# Minibinder substitutions against a DUF1801 domain-containing protein

The target is a DUF1801 domain-containing protein from Pseudomonadota.

Target sequence: MPKKTVDDYIASLSSDQAAMVTALRALVRQHAPGAEEAVKWSQPTYSLRGPICYIKAHKAHINFGFWWGARLDDPSGLLEGTGEKMRHVRLQAGDPLDTDALGALVQQAVTLNQSLGDPTKIKA

Starting binder, the first template: EEKEEEEFENEEQLVRAARRVMKRIRQLLQMIRAGDDDESDDLEDELFYLMNQMDYLKNMLKEMEGDGGDDNEGFAEAEEKAIVREYRKVMDD

Predicted starting complex, target first:
Amino acid sequence: MPKKTVDDYIASLSSDQAAMVTALRALVRQHAPGAEEAVKWSQPTYSLRGPICYIKAHKAHINFGFWWGARLDDPSGLLEGTGEKMRHVRLQAGDPLDTDALGALVQQAVTLNQSLGDPTKIKA
Amino acid sequence: EEKEEEEFENEEQLVRAARRVMKRIRQLLQMIRAGDDDESDDLEDELFYLMNQMDYLKNMLKEMEGDGGDDNEGFAEAEEKAIVREYRKVMDD
């Protein structure tokens, strides 16, 4: 099976969405410099001791999501969602990115994977 | 001592966990398919979480079984393939 890359994913997007996803990719690489980058289940996904975050372009918005999202300290109020663990930041292509706040979320998420482990592990 | 919480004792426990995860995935796909695109983000988050968890469980089952020749493994593969097909229909690509 051919493996789709994040480059391939970005190449399939409109120019506005491609620019936003490219900026988020760079932000993740800056703040999670050991994380593996892959397309998993049609989404760019970043992993270090399990998944950390994903990027998903929808038709009218882009979600930047976090597996340990419910545990993140979010003083800027960027995170949305009601699930047990995952949260996401909802973005529109062309909006300015709060790179300091988003970077802080990524740094915390890396720390949580390292201290709490893989968020997808099931307990027996 | 601190490692014990995550250990599965046997293949049967893993199979039950995988079936429970796959059942929830199917429910989420139905809900996303029937719902409004704007209101599906939380459902998609749970779906992404469970799809990655299914991958984790599938790999653990393969490590325990060694080879995959019996009816139970064939059934699990058929369920997984059906989920992958439906995922593509609902989530695009």

Every structure and change in binding here is computed rather than measured.

## Design 1: E to P at position 6, D to E at 41, F to I at 48, L to F at 57

Binder D41 hydrogen-bonds to target H61 and N63, touches H88 and forms a salt bridge with R90. Binder F48 meets target Q43 and Y54, binder L57 meets target I122, and binder E6 has no steady partner. What do these substitutions do?

Result: Computed binding stays about level, and the template stands. Binder E41 loses the salt bridge but keeps both hydrogen bonds, which may matter more. Binder I48 adds target W41 and W67, perhaps offsetting the contact lost at position 57.

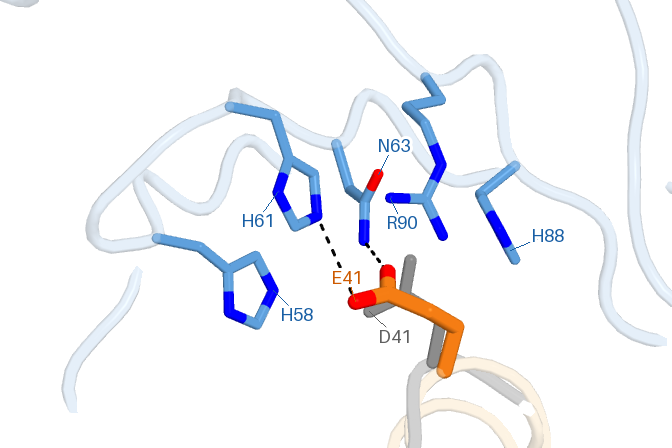
D to E at position 41, old side chain gray and new orange, with target H61, N63 and R90 in blue. Here and below, any dashes link polar atoms that lie close in one sampled model; a bond that most other predictions lack is treated as absent in the text.

## Design 2: F to L at position 8, D to W at 38

Binder F8 rests against target I122 and A124, while binder D38 pairs with target R90. How does replacing both affect the prediction?

Result: The design scores about the same as the template, which is kept. Neither new residue makes steady contact, suggesting that the old interactions are dispensable.

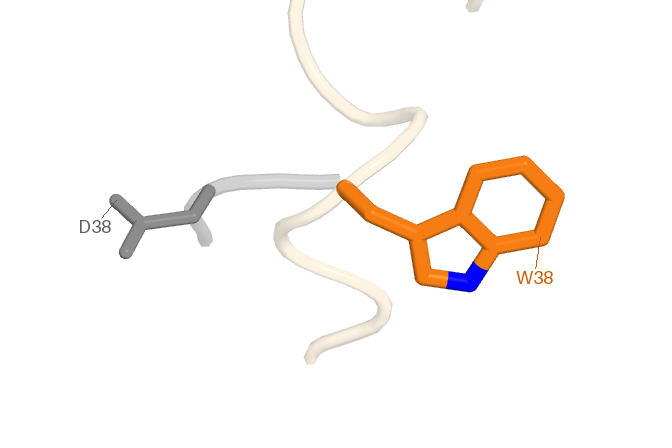
D to W at position 38, with the old binder overlaid on the new pose.

## Design 3: E to V at position 5, D to G at 41, D to E at 42, E to A at 44

Alongside D41 in the binder's second helix, D42 contacts target G81 and T82, and binder E44 hydrogen-bonds to target H58. Binder E5 has no steady partner. How does this design fare?

Result: Computed binding goes down sharply. Binder E42 still bonds to target T82, but the hydrogen bonds to target H58, H61 and N63 vanish. Glycine and alanine lack polar side chains, which probably explains the drop.

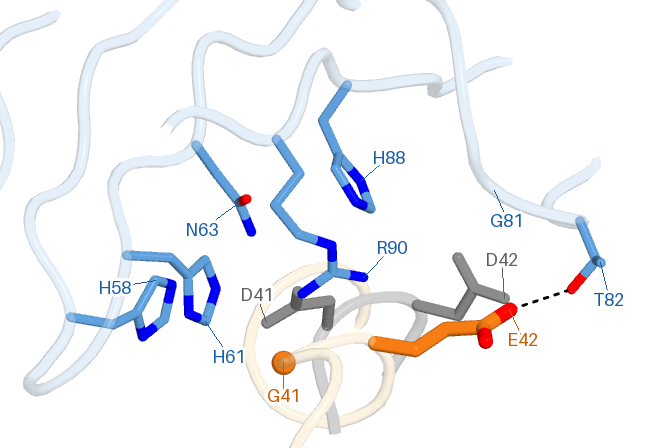
D to G at position 41 and D to E at 42, with target H61, N63 and T82.

## Design 4: D to S at position 41, E to K at 44, Q to S at 53, D to F at 55

Binder D41 and E44 engage target histidines. Binder Q53 bonds to the target's T120 backbone and touches I122, while binder D55 bonds to target W41. What happens when all four change?

Result: A far weaker binder is expected. No reliable bound arrangement emerges, so contacts cannot explain the loss.

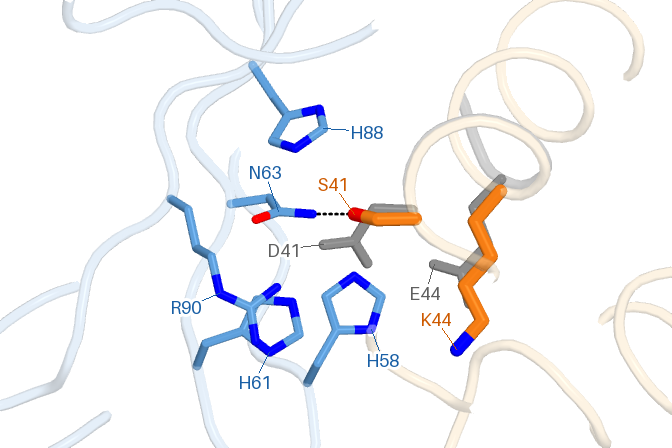
D to S at position 41 and E to K at 44, with target H58, H61 and N63.

## Design 5: E to L at position 4, E to A at 5, Y to M at 49, M to F at 51

Binder Y49 lies against target W67, K85, M86 and T120, hydrogen-bonding to K85 and the P119 backbone. Binder M51 touches target W41; neither glutamate has a steady partner. Which way does computed binding move?

Result: It goes down. Binder M49 keeps the packing without the hydrogen bonds. Binder F51 still touches target W41, but binder M54 and Y87 no longer do, so the rigid ring may crowd its neighbours.

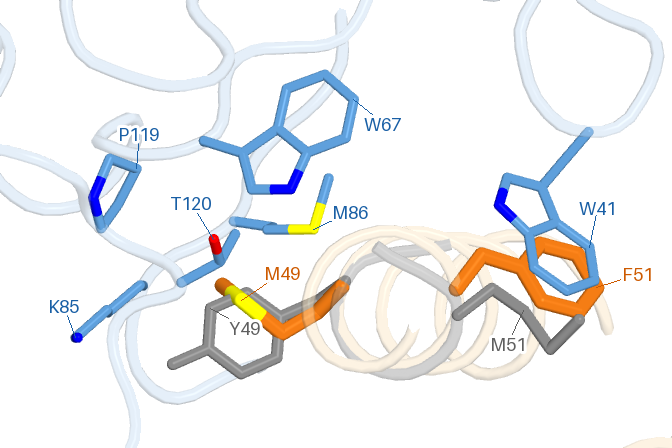
Y to M at position 49 and M to F at 51, with target W41, W67 and M86.

## Design 6: E to Q at position 6, D to L at 55

Binder D55 both touches and hydrogen-bonds to target W41, whereas binder E6 makes no lasting contact. What follows from removing both charges?

Result: The design scores below the template. Binder L55 retains only the packing, suggesting that this position favors a side chain capable of polar interactions.

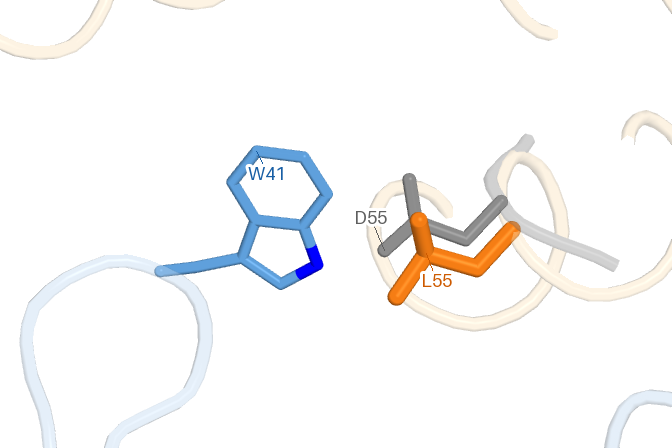
D to L at position 55, with target W41.

## Design 7: E to D at position 6, E to M at 7, D to N at 45, Q to L at 53

Binder D45 hydrogen-bonds to target Y54 and H88, and binder Q53 to the target's T120 backbone. Of the loop glutamates, only binder E7 brushes the target, at A124. How does this combination compare?

Result: It is expected to be a weaker binder. Binder N45 keeps both bonds, but L53 loses its backbone bond and binder D41 loses its bond to target H61. The contacts do not single out a cause.

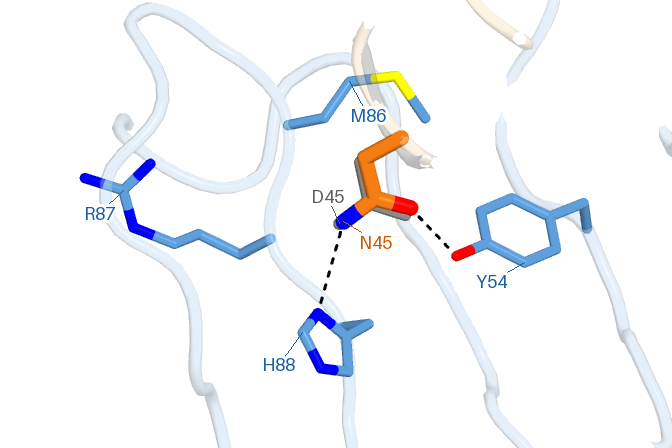
D to N at position 45, with target Y54, M86 and H88.

## Design 8: Y to M at position 49, E to A at 77

Binder Y49 combines packing with hydrogen bonds to target K85 and P119. Binder E77, in the third helix, has no steady partner. What does this pairing do?

Result: Computed binding goes up, and this becomes the template. Binder M49 lies against target W67, K85, M86 and T120. Binder N52 gains contact with target T120 as binder Q53 loses its bond there. Flexible, nonpolar methionine may suit this patch, though A77 could contribute. The same methionine appears in design 5, pointing suspicion there toward binder F51.

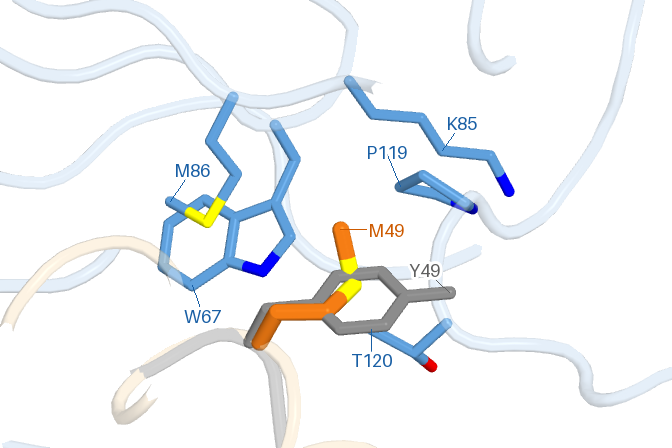
Y to M at position 49, with target W67, K85, M86 and T120.

## Design 9: E to D at position 6, E to G at 44, M to F at 51, Y to F at 56

Binder E6 grazes target K123 and A124. Binder E44, M51 and Y56 contact target H58, W41 and K121, respectively. Where does this design land?

Result: It scores far below the template. The bond to target H58 disappears, and binder D55 loses target W41, although binder F56 adds target I122. Glycine may loosen the helix, and binder F51 may again disturb its neighbours.

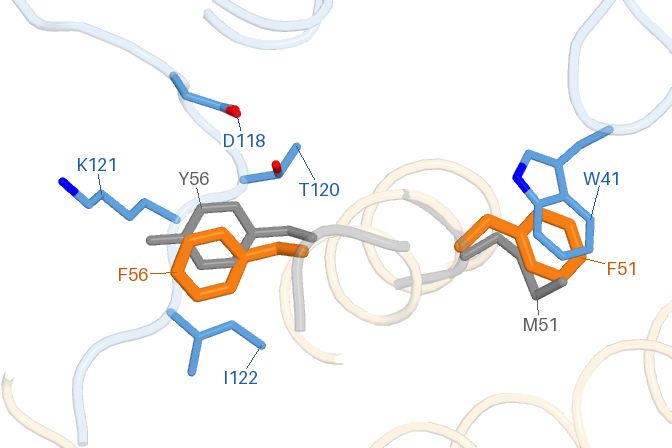
Y to F at position 56 and M to F at 51, with target W41, K121 and I122.

## Design 10: E to F at position 7, F to Y at 8, E to S at 44, L to I at 57

In this template, binder E7 forms a salt bridge with target K121. Binder F8 and L57 touch target I122, and binder E44 bonds to target H58. What is the predicted effect?

Result: Computed binding goes down. Of the new binder residues, only I57 holds its contact. Since design 2 tolerates lost packing at position 8, the missing polar interactions are likelier causes.

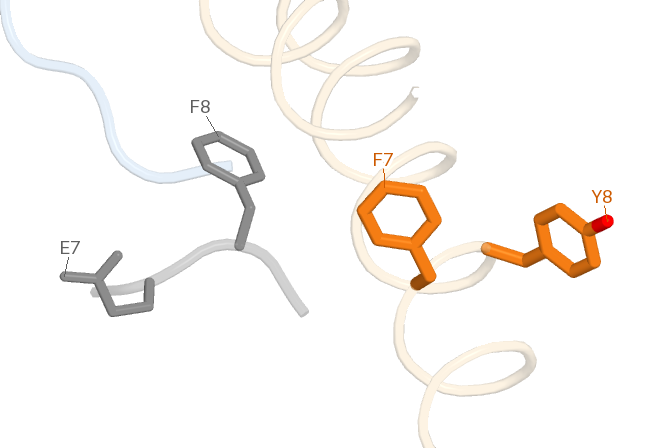
F to Y at position 8 and E to F at 7, with the old binder overlaid on the new pose.

## Design 11: D to Y at position 41, Y to F at 56

Binder D41 bonds to target H61, N63 and R90, while binder Y56 leans on target K121. How do these aromatic substitutions fare?

Result: The design is expected to be a much weaker binder. Binder F56 keeps its contact. Binder Y41 touches target H58, H61 and R90 without hydrogen bonds or a salt bridge, suggesting that bulk cannot replace the acid.

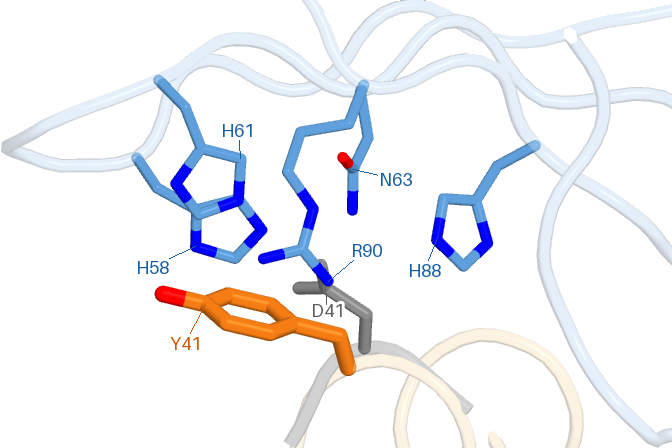
D to Y at position 41, with target H58, H61, N63 and R90.

## Design 12: F to L at position 48, N to G at 52, V to T at 84, R to E at 88

Binder F48 meets target Q43 and Y54. Binder N52 and V84 touch target T120 and W41, respectively, and binder R88 grazes target S42. What comes of changing them together?

Result: The design scores above the template and replaces it. Binder L48 adds target W41, W67 and M86, and the binder's G52 backbone hydrogen-bonds to target T120. Binder T84 loses its contact, E88 still grazes, and D55 trades its bond to target W41 for a salt bridge with target K40. Leucine and tiny glycine may allow a closer fit, though neither is tested alone.

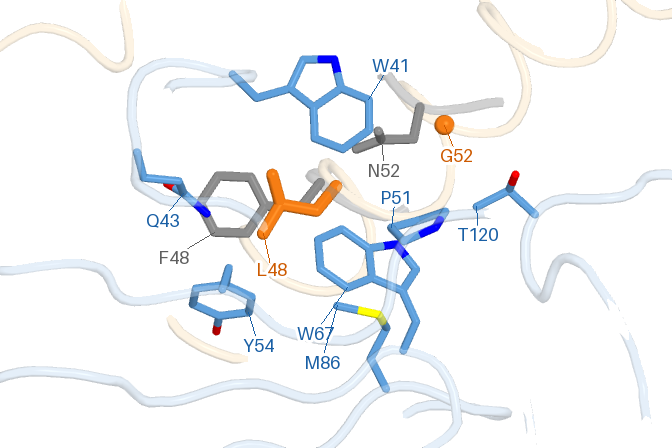
F to L at position 48 and N to G at 52, with target W41, Y54, W67 and T120.

## Design 13: E to W at position 2, D to W at 41, M to L at 51, Q to L at 53

Binder D41 bonds to target H61, N63 and R90. Binder M51 touches target W41, binder Q53 touches target T120 and I122, and binder E2 has no steady partner. What do more hydrophobic residues bring?

Result: Computed binding goes down steeply. The binder's new W41 merely rests against target H58 and H61, and binder L53 and L57 lose target I122. Losing the acid at 41 is again a likely cause.

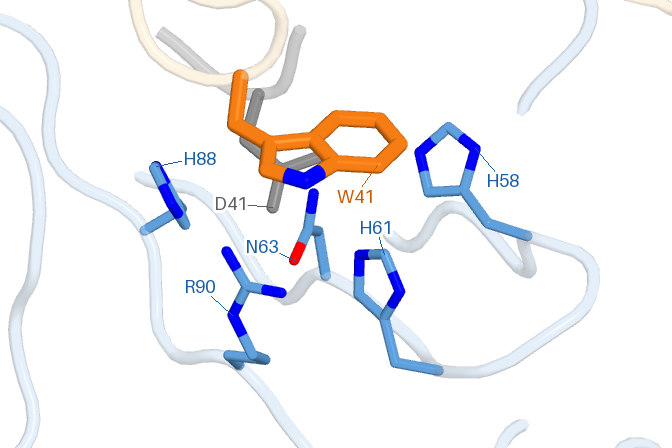
D to W at binder position 41, with target H58, H61 and N63.

## Design 14: D to N at position 45, E to D at 86

Binder D45 hydrogen-bonds to target Y54 and H88 and touches M86; binder E86 makes no lasting contact. Does the prediction shift?

Result: Computed binding is essentially unchanged, and the template stays. Binder N45 preserves both bonds, so hydrogen bonding seems more important here than charge.

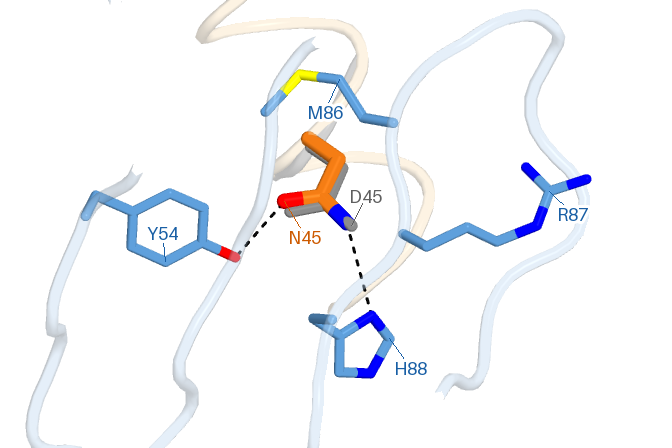
D to N at position 45, with target Y54, M86 and H88.

## Design 15: Y to F at position 56, E to K at 79

Binder Y56 lies against target K121 and I122, while binder E79 has no steady partner. How does this pair compare?

Result: It scores about level with the template and is not carried forward. Binder F56 keeps both contacts, so the hydroxyl appears unnecessary, and the losses in designs 9 and 11 probably arise elsewhere.

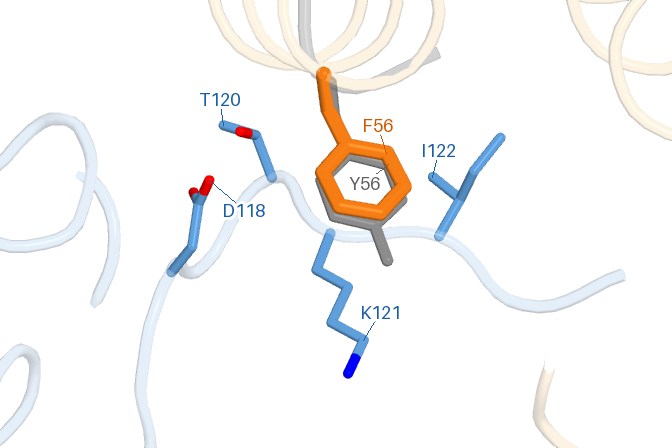
Y to F at position 56, with target K121 and I122.

## Design 16: V to I at position 21, L to K at 48, G to S at 52, Y to F at 56

Binder L48 sits among target W41, Q43, Y54, W67 and M86, and binder G52 bonds to target T120. Binder Y56 touches target K121 and I122; V21, in the binder's first helix, grazes the latter. What is expected?

Result: A weaker binder is expected. Binder K48 keeps only target Q43 and Y54, probably because its charge suits the nonpolar patch poorly. Binder S52 gains a bond to target W67 but loses the one to T120. Contacts at positions 21 and 56 persist.

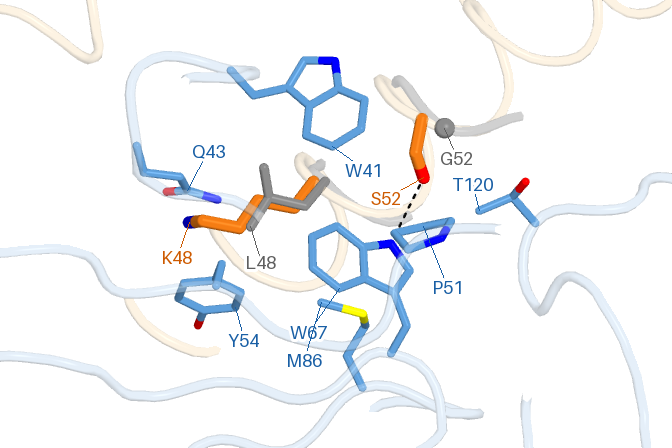
L to K at position 48 and G to S at 52, with target W41, Y54, W67 and T120.

## What the target wants from a binder

Design 12 is the overall best, scoring above the start with a confidently predicted interface. It carries F to L at position 48, Y to M at 49, N to G at 52, E to A at 77, V to T at 84 and R to E at 88.

Final sequence: EEKEEEEFENEEQLVRAARRVMKRIRQLLQMIRAGDDDESDDLEDELLMLMGQMDYLKNMLKEMEGDGGDDNEGFAAAEEKAITREYEKVMDD

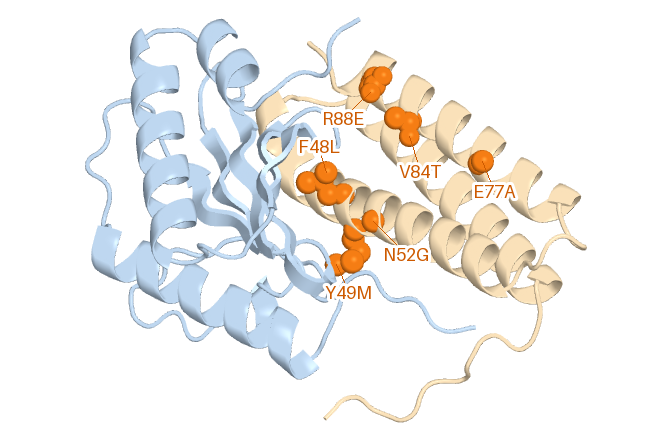
The final complex, target pale blue and binder pale orange, with substituted side chains as orange spheres.

The predictions favor an interface carried by the binder's second helix. Its polar positions call for an acid at 41 facing target H61 and N63, glutamate at 44 facing target H58, and D or N at 45 facing target Y54 and H88.

Further along, they favor flexible nonpolar residues, binder L48, M49 and M51, against the patch around target W41, W67 and M86. Glycine at 52, aspartate at 55 and Y or F at 56 complete the pattern.

Although the substitutions come in groups, which limits individual blame, the predictions argue against tiny or aromatic residues at 41, replacing binder E44 or Q53, lysine at 48, phenylalanine at 51 and hydrophobic residues at 55.